# Designing a nanobody against a BON domain protein

The target is a BON domain-containing protein from the bacterium Cupriavidus, and the sequence used here may be just one domain of it. The binding site covers one face of a helix, the edge of a nearby strand and the loop between them.

Target sequence: MGGYPAGNQSGAAAPVNPRADPAPMGMAAEMSGATSDRAITMNVKSQLLAEKGLTSSGIQVSTQDGVVRLSGTVKNDSERLTALNATRSVAGVKSVEDAMRVGK

The binder is a nanobody of 121 residues, numbered sequentially along the chain, as the target is, without an antibody numbering scheme.

Starting design: QVQLQESGGGLVQAGGSLRLSCAASGRISGIVLIGWYRQAPGKERELVATIFSGGRTVYADSVRGRFTIARDNAKNTVYLQMNSLNPEDTAVYYCNAFTRIPGTNTYRVYWGQGTQVTVSS

Here is the predicted structure of the unmutated complex.
């Protein structure tokens, strides 16, 4: 392997997995790993996009020190609860501030 | 502070049933939703089921029709009844709660320590 220093075991940096695998939840509970606020924001946005119940939400996401702020507009209370449920599971989230409004 | 304790995990044969419990203690007023996540070796953590304080439930598509989440308010305990288990259900199951900080719109996230469920064929 000419491109990487000898594609052997010395590259103990085995194929870097650029997609962040979430840390085991038990390890991230009260003692969070080194998950950056930027990574948390990206993961929350991805989780929200995957939610079938959030068909046309205008949710905006920001994170500071593991505190995720959700703002913008959701269609109804059901979508608001769906967004909160999706966000709470993301690795590194310590708390969520709900600044969403219900509207069209 | 809220503490969550899971129990009821174990080894079970495919097609069998198991019931998990999540007991909440400490400052449990303000829990808005509580539920279960699972993580299998080498896989990402996934939602299994959630129950909201108003009684609404949400299930992952992979468990709908087989798993049932229920709450016993008198015991501050949430149960996950798991029927028709298959080897793909093998994972560590974690309880998770979302507690509103009084007087705010901010919610704190709490996790249990996890309980192992192993389904053999």
């Amino acid at each position: 392997m000419g491109g990487y220093p000898a594609g052997n075991q010395s590259g103990a940096a085995a194929p870097v997995n650029p997609r962040a695998d979430p840390a085991p939840m038990g390890m991230a509970a009260e003692m969070s790993g080194a998950t950056s606020d930027r990574a948390i924001t990206m993961n929350v946005k991805s989780q929200l996009l995957a939610e079938k119940g959030l068909t046309s939400s205008g949710i905006q996401v920001s994170t500071q020190d593991g505190v995720v702020r959700l703002s913008g507009t959701v269609k109804n209370d059901s979508e608001r609860l769906t967004a909160l449920n999706a966000t709470r599971s993301v690795a590194g989230v310590k708390s969520v501030e709900d600044a969403m409004r219900v509207g069209k | 502070q809220v503490q969550l304790q899971e129990s009821g995990g174990g080894l079970v044969q495919a097609g069998g049933s198991l019931r998990l419990s999540c007991a909440a203690s400490g400052r449990i007023s303000g829990i808005v939703l509580i539920g279960w996540y699972r993580q299998a070796p080498g896989k990402e953590r996934e939602l299994v089921a959630t129950i909201f304080s108003g009684g609404r439930t949400v299930y992952a598509d992979s468990v709908r029709g087989r798993f049932t989440i229920a709450r016993d308010n008198a015991k501050n305990t949430v149960y996950l009844q798991m029927n028709s288990l298959n080897p793909e259900d093998t994972a560590v199951y974690y309880c998770n709660a979302f507690t509103r900080i009084p007087g705010t719109n901010t919610y704190r996230v709490y996790w249990g320590q996890g309980t192992q469920v192993t389904v053999s064929s």

All structures and binding effects here are computed, with a model's interface score standing in for measurement.

In the starting design, binder L33, T50 and F52 face the target helix around L81, N85 and R88. The binder's CDR3 loop runs beside target residues K94 to D98, forming backbone hydrogen bonds as neighbouring strands do in a sheet. Each step mutates the current lead, the best design so far, and is compared with it. Mutations always refer to the binder.

Step 1. N96R/F98V, both in CDR3, is far inferior to the starting design by the score. Binder N96 had hydrogen-bonded to target R88, while F98 packed against target L84, R88 and V96. The variant has no reliable pose. Placing an arginine beside another arginine could be repulsive, and valine is much shorter than phenylalanine, but this pair cannot separate the two effects.

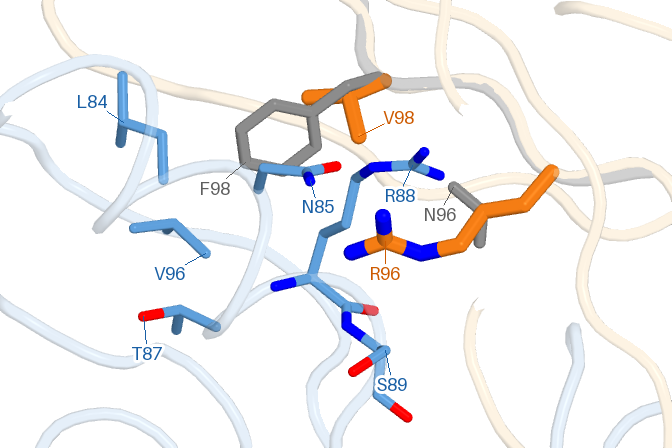
N96R/F98V overlaid on the lead's pose near target L84, R88 and V96, with old side chains in gray, new ones in orange and target residues in blue. The close-ups each come from a single predicted structure, whose polar contacts are dashed; some don't hold up in repeat predictions, and the text doesn't count them.

Step 2. V58F/F98L scores about level with the current lead and is not kept. In CDR2, V58 had no stable contact, and the new phenylalanine only grazes target E51. L98 holds on to target L84 and R88 but loses V96. The pose shifts, and binder Y107 gains a hydrogen bond to target R80. Leucine appears able to do much of the aromatic ring's job.

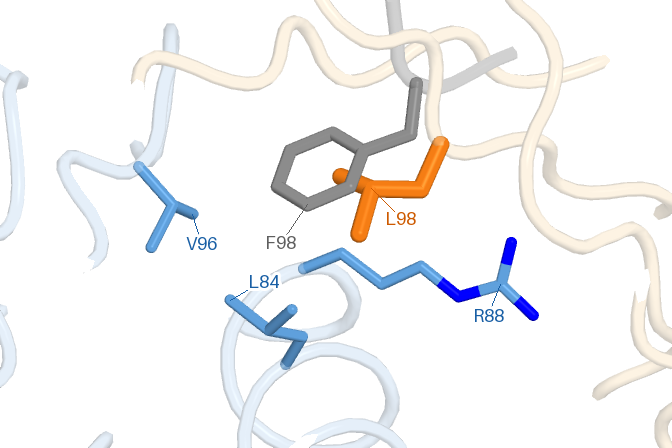
F98L beside target L84, R88 and V96.

Step 3. With L33Y/Y107N, the design is inferior by a wide margin. L33, in CDR1, had rested on target N85 and R88. Y107 had packed against target L84 and D98 and made a backbone bond to V96. No dependable pose remains. Tyrosine may be too bulky against the helix, or asparagine too small and polar to cover L84.

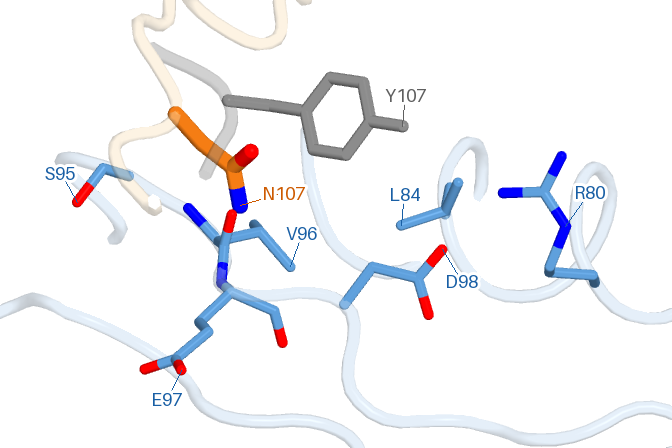
Y107N overlaid on the lead's pose, with target L84, V96 and D98.

Step 4. I34T/T106I is superior by the score and becomes the current lead. Position 34 in CDR1 only brushes target R88, before and after. In CDR3, T106 had skimmed target S95, V96 and E97, whereas isoleucine packs against E97. As the pose adjusts, binder N105 adds a hydrogen bond to the backbone of target D98, and Y37 loses its packing on R88. Isoleucine favors strands and can lie along the carbon stem of a glutamate, a plausible source of the gain, though neither mutation is tested alone.

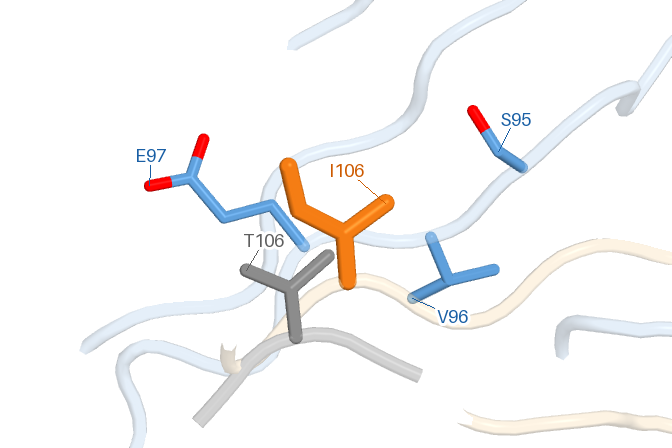
T106I next to target S95, V96 and E97.

Step 5. F52S/F98L comes out inferior, and the lead stays. F52, in CDR2, had packed on target L81, which serine hardly reaches. L98 again contacts target L84 and R88 without V96. In the shifted pose, binder L33 loses R88 and T50 loses its hydrogen bonds to N85 and R88. Since F98L was tolerated in step 2, suspicion falls on the missing ring at 52, which may hold CDR2 in place against the helix.

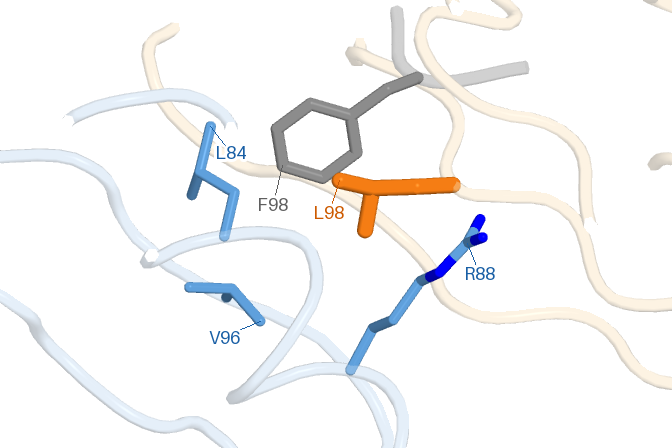
F98L with target L84, R88 and V96.

Step 6. The score rates L33H/F98S far inferior. Both original side chains had packed on target R88, with L33 also on N85 and F98 on L84 and V96. The model cannot place the variant with confidence. Two polar substitutions probably strip away the hydrophobic cover around the arginine's long stem, although their separate costs are unknown.

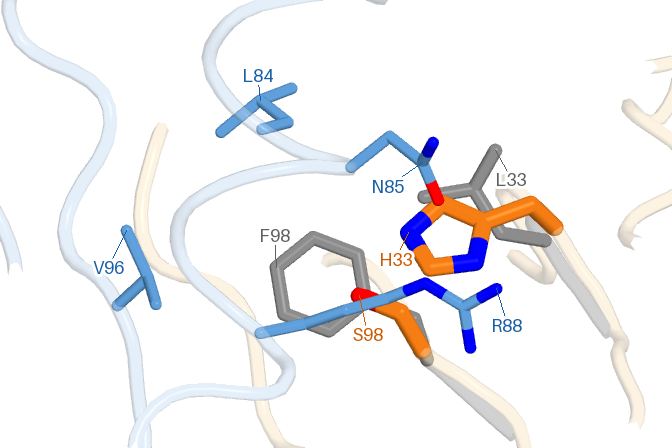
L33H/F98S overlaid on the lead's pose, around target L84, N85, R88 and V96.

Step 7. I106E/Y107V is also heavily inferior. I106 had lain against target E97, and Y107 against L84 and D98, but no trustworthy pose survives. A glutamate at 106 would bring negative charge to an already acidic stretch of strand. Valine at 107 could in principle keep the backbone bond to target V96, but it lacks the reach of the ring.

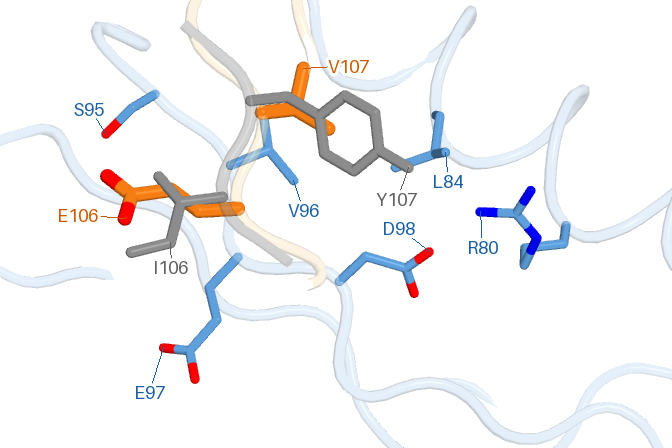
I106E/Y107V overlaid on the lead's pose, by target L84, E97 and D98.

Step 8. F98V on its own is far inferior by the score. The packing against target L84, R88 and V96 gives way to an unresolved pose, and this time a single mutation is responsible. Being hydrophobic is evidently not enough. Valine branches right next to the backbone and is probably too short to fill a space that leucine can reach. This mutation could also account for step 1, leaving the effect of N96R open.

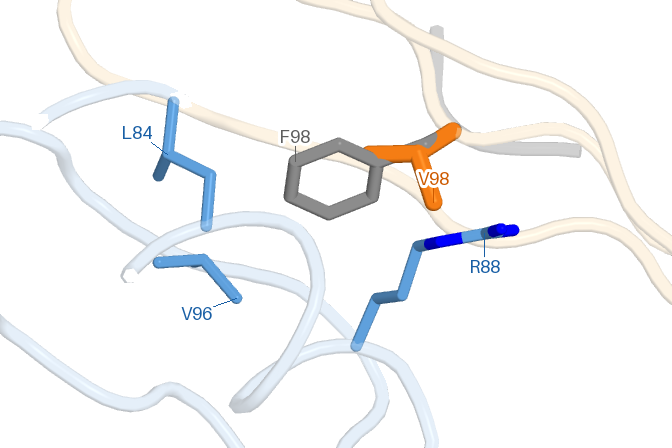
F98V overlaid on the lead's pose, facing target L84, R88 and V96.

Step 9. V109Q, in CDR3, proves superior and is carried forward. Valine had packed on target R88 and K94, with a backbone bond to K94. Glutamine gives up K94, keeps the packing on R88 and hydrogen-bonds to the backbone of target R88 and V93. Its amide likely suits the exposed backbone where the helix turns into the loop. Elsewhere, binder Y37 regains R88, L47 packs on S89 and R56 bonds to the backbone of S78, while R45 loses its bond to S89.

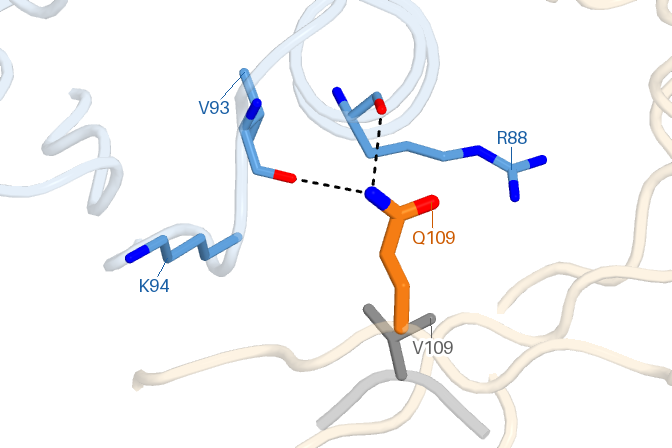
V109Q among target R88, V93 and K94.

Step 10. F98I/Y107F ranks far inferior to the new lead. In that lead, F98 packs on target R88 and V96, and Y107 adds a hydrogen bond to target R80 to its usual contacts. These conservative-looking swaps leave no credible pose. Isoleucine shares valine's early branch and may fit poorly for a similar reason, while phenylalanine lacks tyrosine's hydrogen-bonding hydroxyl. Either could matter.

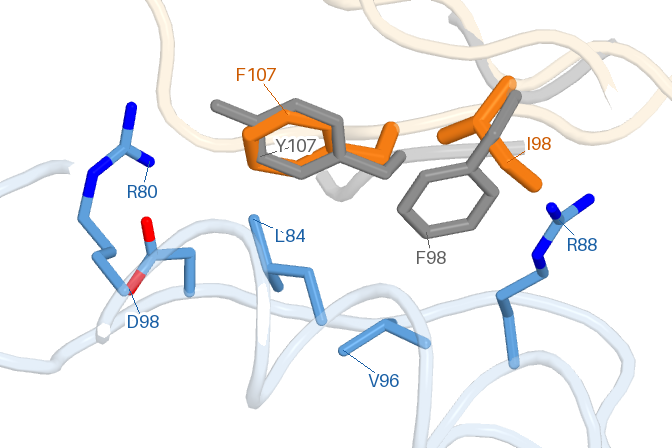
F98I/Y107F overlaid on the lead's pose, with target R80, L84, R88 and V96.

Step 11. By the score, F52Q is inferior by a large amount. Phenylalanine had covered target L81 and N85, and glutamine reaches only L81. The pose moves, binder T50 loses its packing on N85 and its bond to R88, and L47 leaves S89. This single mutation supports the reading of step 5: a broad hydrophobic ring at 52 seems to steady the neighbouring contacts in a way that a flexible polar side chain does not.

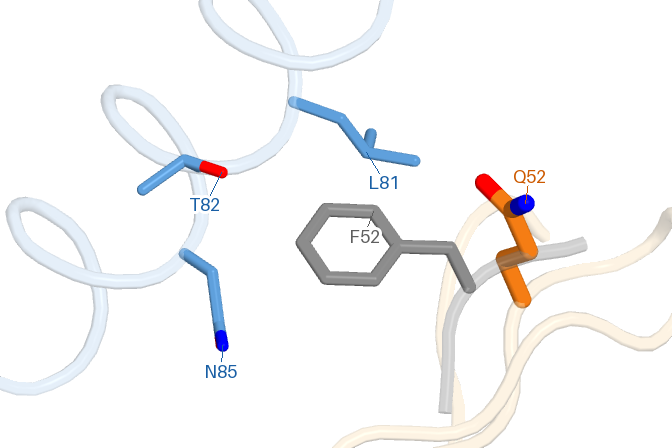
F52Q against target L81, T82 and N85.

Step 12. G54D/F98L is superior, and both mutations join the current lead. G54, in CDR2, had no consistent contact, while aspartate packs against target L81. At 98, leucine contacts target L84 and R88, where phenylalanine had R88 and V96. The pose shifts and binder L47 loses S89. Because F98L brought no evident gain in earlier pairs, the added contact at 54 is a tempting explanation. The background has changed, however, so the credit stays with the pair.

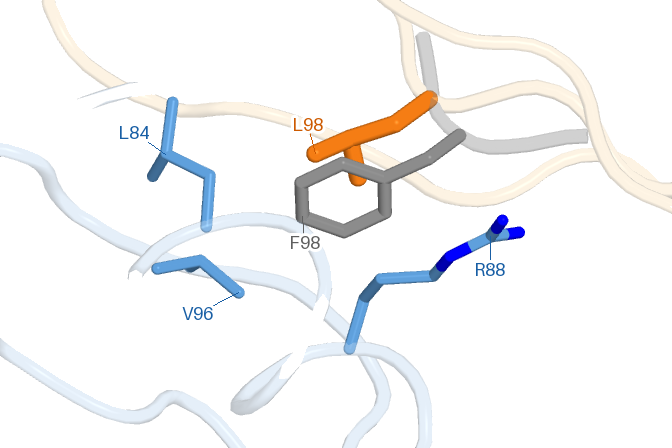
F98L alongside target L84, R88 and V96.

Step 13. L33Q/Y107E yields a far inferior score. L33 had packed on target N85 and R88, and Y107 on L84 and D98, and the variant's placement is uncertain. Glutamine makes a hydrophobic contact polar, while glutamate would replace a ring with a negative charge near target D98. Both are plausible liabilities.

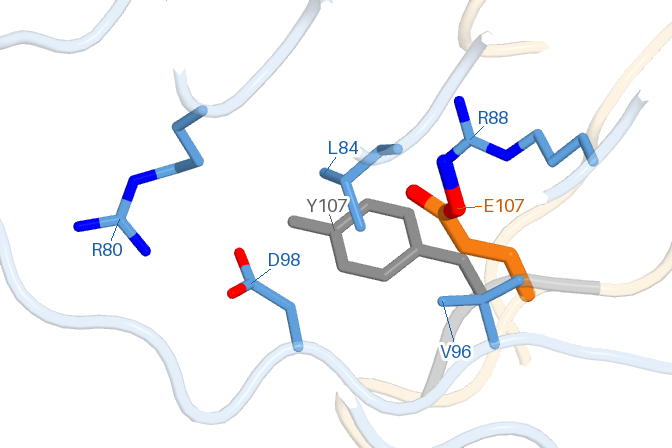
Y107E with target R80, L84, V96 and D98.

Step 14. D54W/N96A is strongly inferior as well. The lead has D54 against target L81 and binder N96 bonded to target R88, whereas the variant settles into no reliable arrangement. Tryptophan might seem a natural partner for leucine, but it could crowd the CDR2 turn. Alanine cannot make asparagine's side-chain hydrogen bond, and the result does not say which change costs more.

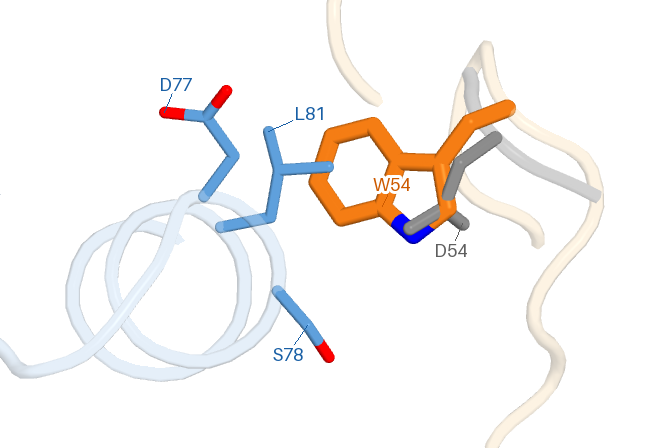
D54W overlaid on the lead's pose, near target D77, S78 and L81.

Step 15. For R56E/N105K, the score is again far inferior. R56, in CDR2, had packed on target S78 and hydrogen-bonded to its side chain, its backbone and T82. Glutamate makes no lasting contact. K105 keeps the packing and the backbone pairing with target D98 but loses asparagine's additional bond, and in the altered pose D54 leaves L81. Arginine's length and multiple donors probably suit this end of the helix, and a lysine near the acidic strand does not rescue the pair.

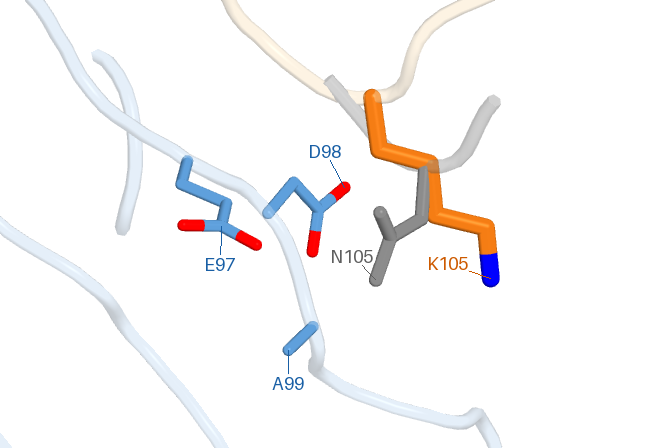
N105K beside target E97, D98 and A99.

Step 16. G35R/Y107V falls well behind, far inferior to the current lead. G35, in CDR1, had only just touched target R88, while Y107 lay on L84 and D98. No convincing pose emerges. Arginine at 35 would add bulk and positive charge beside R88, and Y107V repeats the loss of the ring seen in step 7.

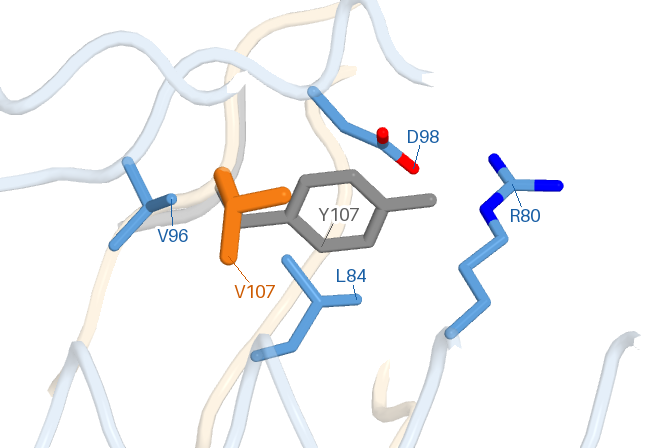
Y107V overlaid on the lead's pose, with target R80, L84, V96 and D98.

Step 17. L98M/Y107D is inferior by the score, and greatly so. Both original residues had packed on target L84, and the model finds no secure placement without them. Methionine is usually a mild replacement for leucine, so a short, acidic side chain near target D98 looks the likelier problem, though that is untested on its own.

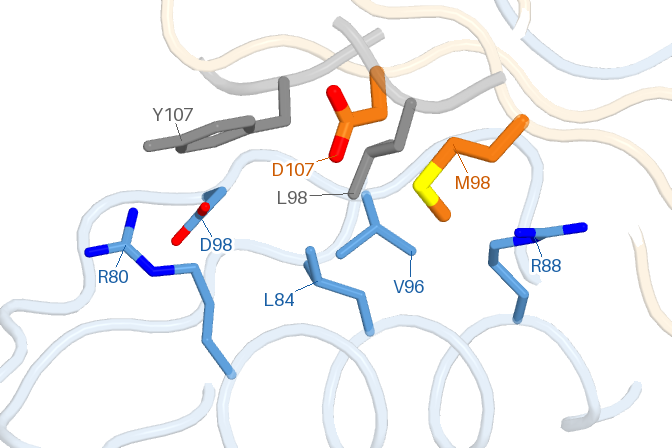
L98M/Y107D overlaid on the lead's pose, around target L84, R88 and D98.

Step 18. N105Y/Q109Y scores as far inferior. Y105 retains only the backbone pairing with target D98. Y109 still bonds to the backbone of target R88 and packs on R88, V93 and V96, but glutamine's bond to V93 is gone. The pose shifts, giving binder V32, Y37 and N96 new contacts with target L81, S89 and R88 respectively, while D54 loses L81 and L98 loses R88. The contacts alone do not explain so large a drop, though the rings may displace the binder from a better fit.

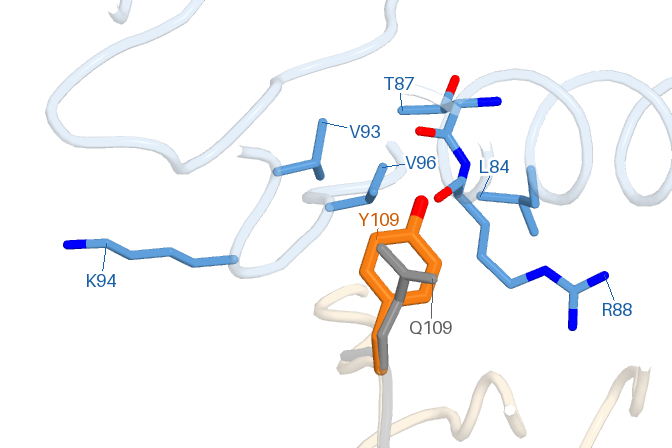
Q109Y near target R88, V93 and V96, with the old binder laid onto the new pose.

Step 19. F52S/L98Y is far inferior by the score. F52 had spanned target L81, T82 and N85, and L98 had packed on L84 and R88. The pose is no longer well defined. Serine at 52 featured in a milder setback in step 5, so tyrosine's size or hydroxyl at 98 may add a further penalty.

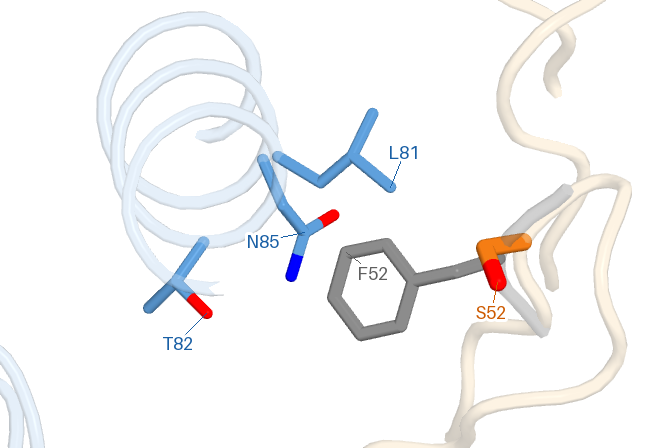
F52S overlaid on the lead's pose, with target L81, T82 and N85.

The best design overall is the lead from step 12, carrying I34T/G54D/F98L/T106I/V109Q. It is far superior to the start by the score, and its interface is predicted with confidence.

Final design: QVQLQESGGGLVQAGGSLRLSCAASGRISGIVLTGWYRQAPGKERELVATIFSDGRTVYADSVRGRFTIARDNAKNTVYLQMNSLNPEDTAVYYCNALTRIPGTNIYRQYWGQGTQVTVSS

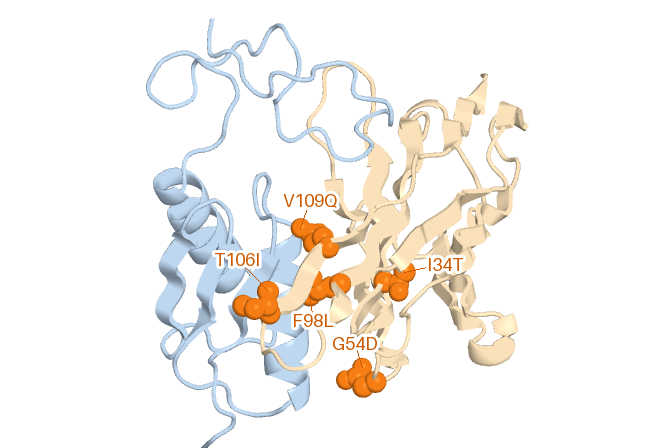
The final complex, with the target in pale blue, the binder in pale orange and side chains that differ from the start as orange spheres.

On this target, the predictions favor a binder that covers the helix while pairing with the strand edge. Target R88 is the hub: binder L33 and L98 pack against it, and Y37, T50 and N96 offer hydrogen bonds. Position 98 does best with leucine or phenylalanine. Further along the helix, the preferred arrangement has phenylalanine at 52 over target L81 and N85, aspartate at 54 beside L81, and arginine at 56 reaching S78 and T82.

Along the strand, the predictions favor asparagine at 105 by target D98, isoleucine at 106 on E97, tyrosine at 107 over L84, and glutamine at 109 bonding to the backbone of R88 and V93. Every variant that replaces L33 or Y107 does badly, though always with a second mutation. The clearest things to avoid are valine at 98 and a polar replacement for the ring at 52. Paired mutations also argue, less firmly, against acids near target E97 and D98, added positive charge near R88, and bulky rings at 54, 105 or 109.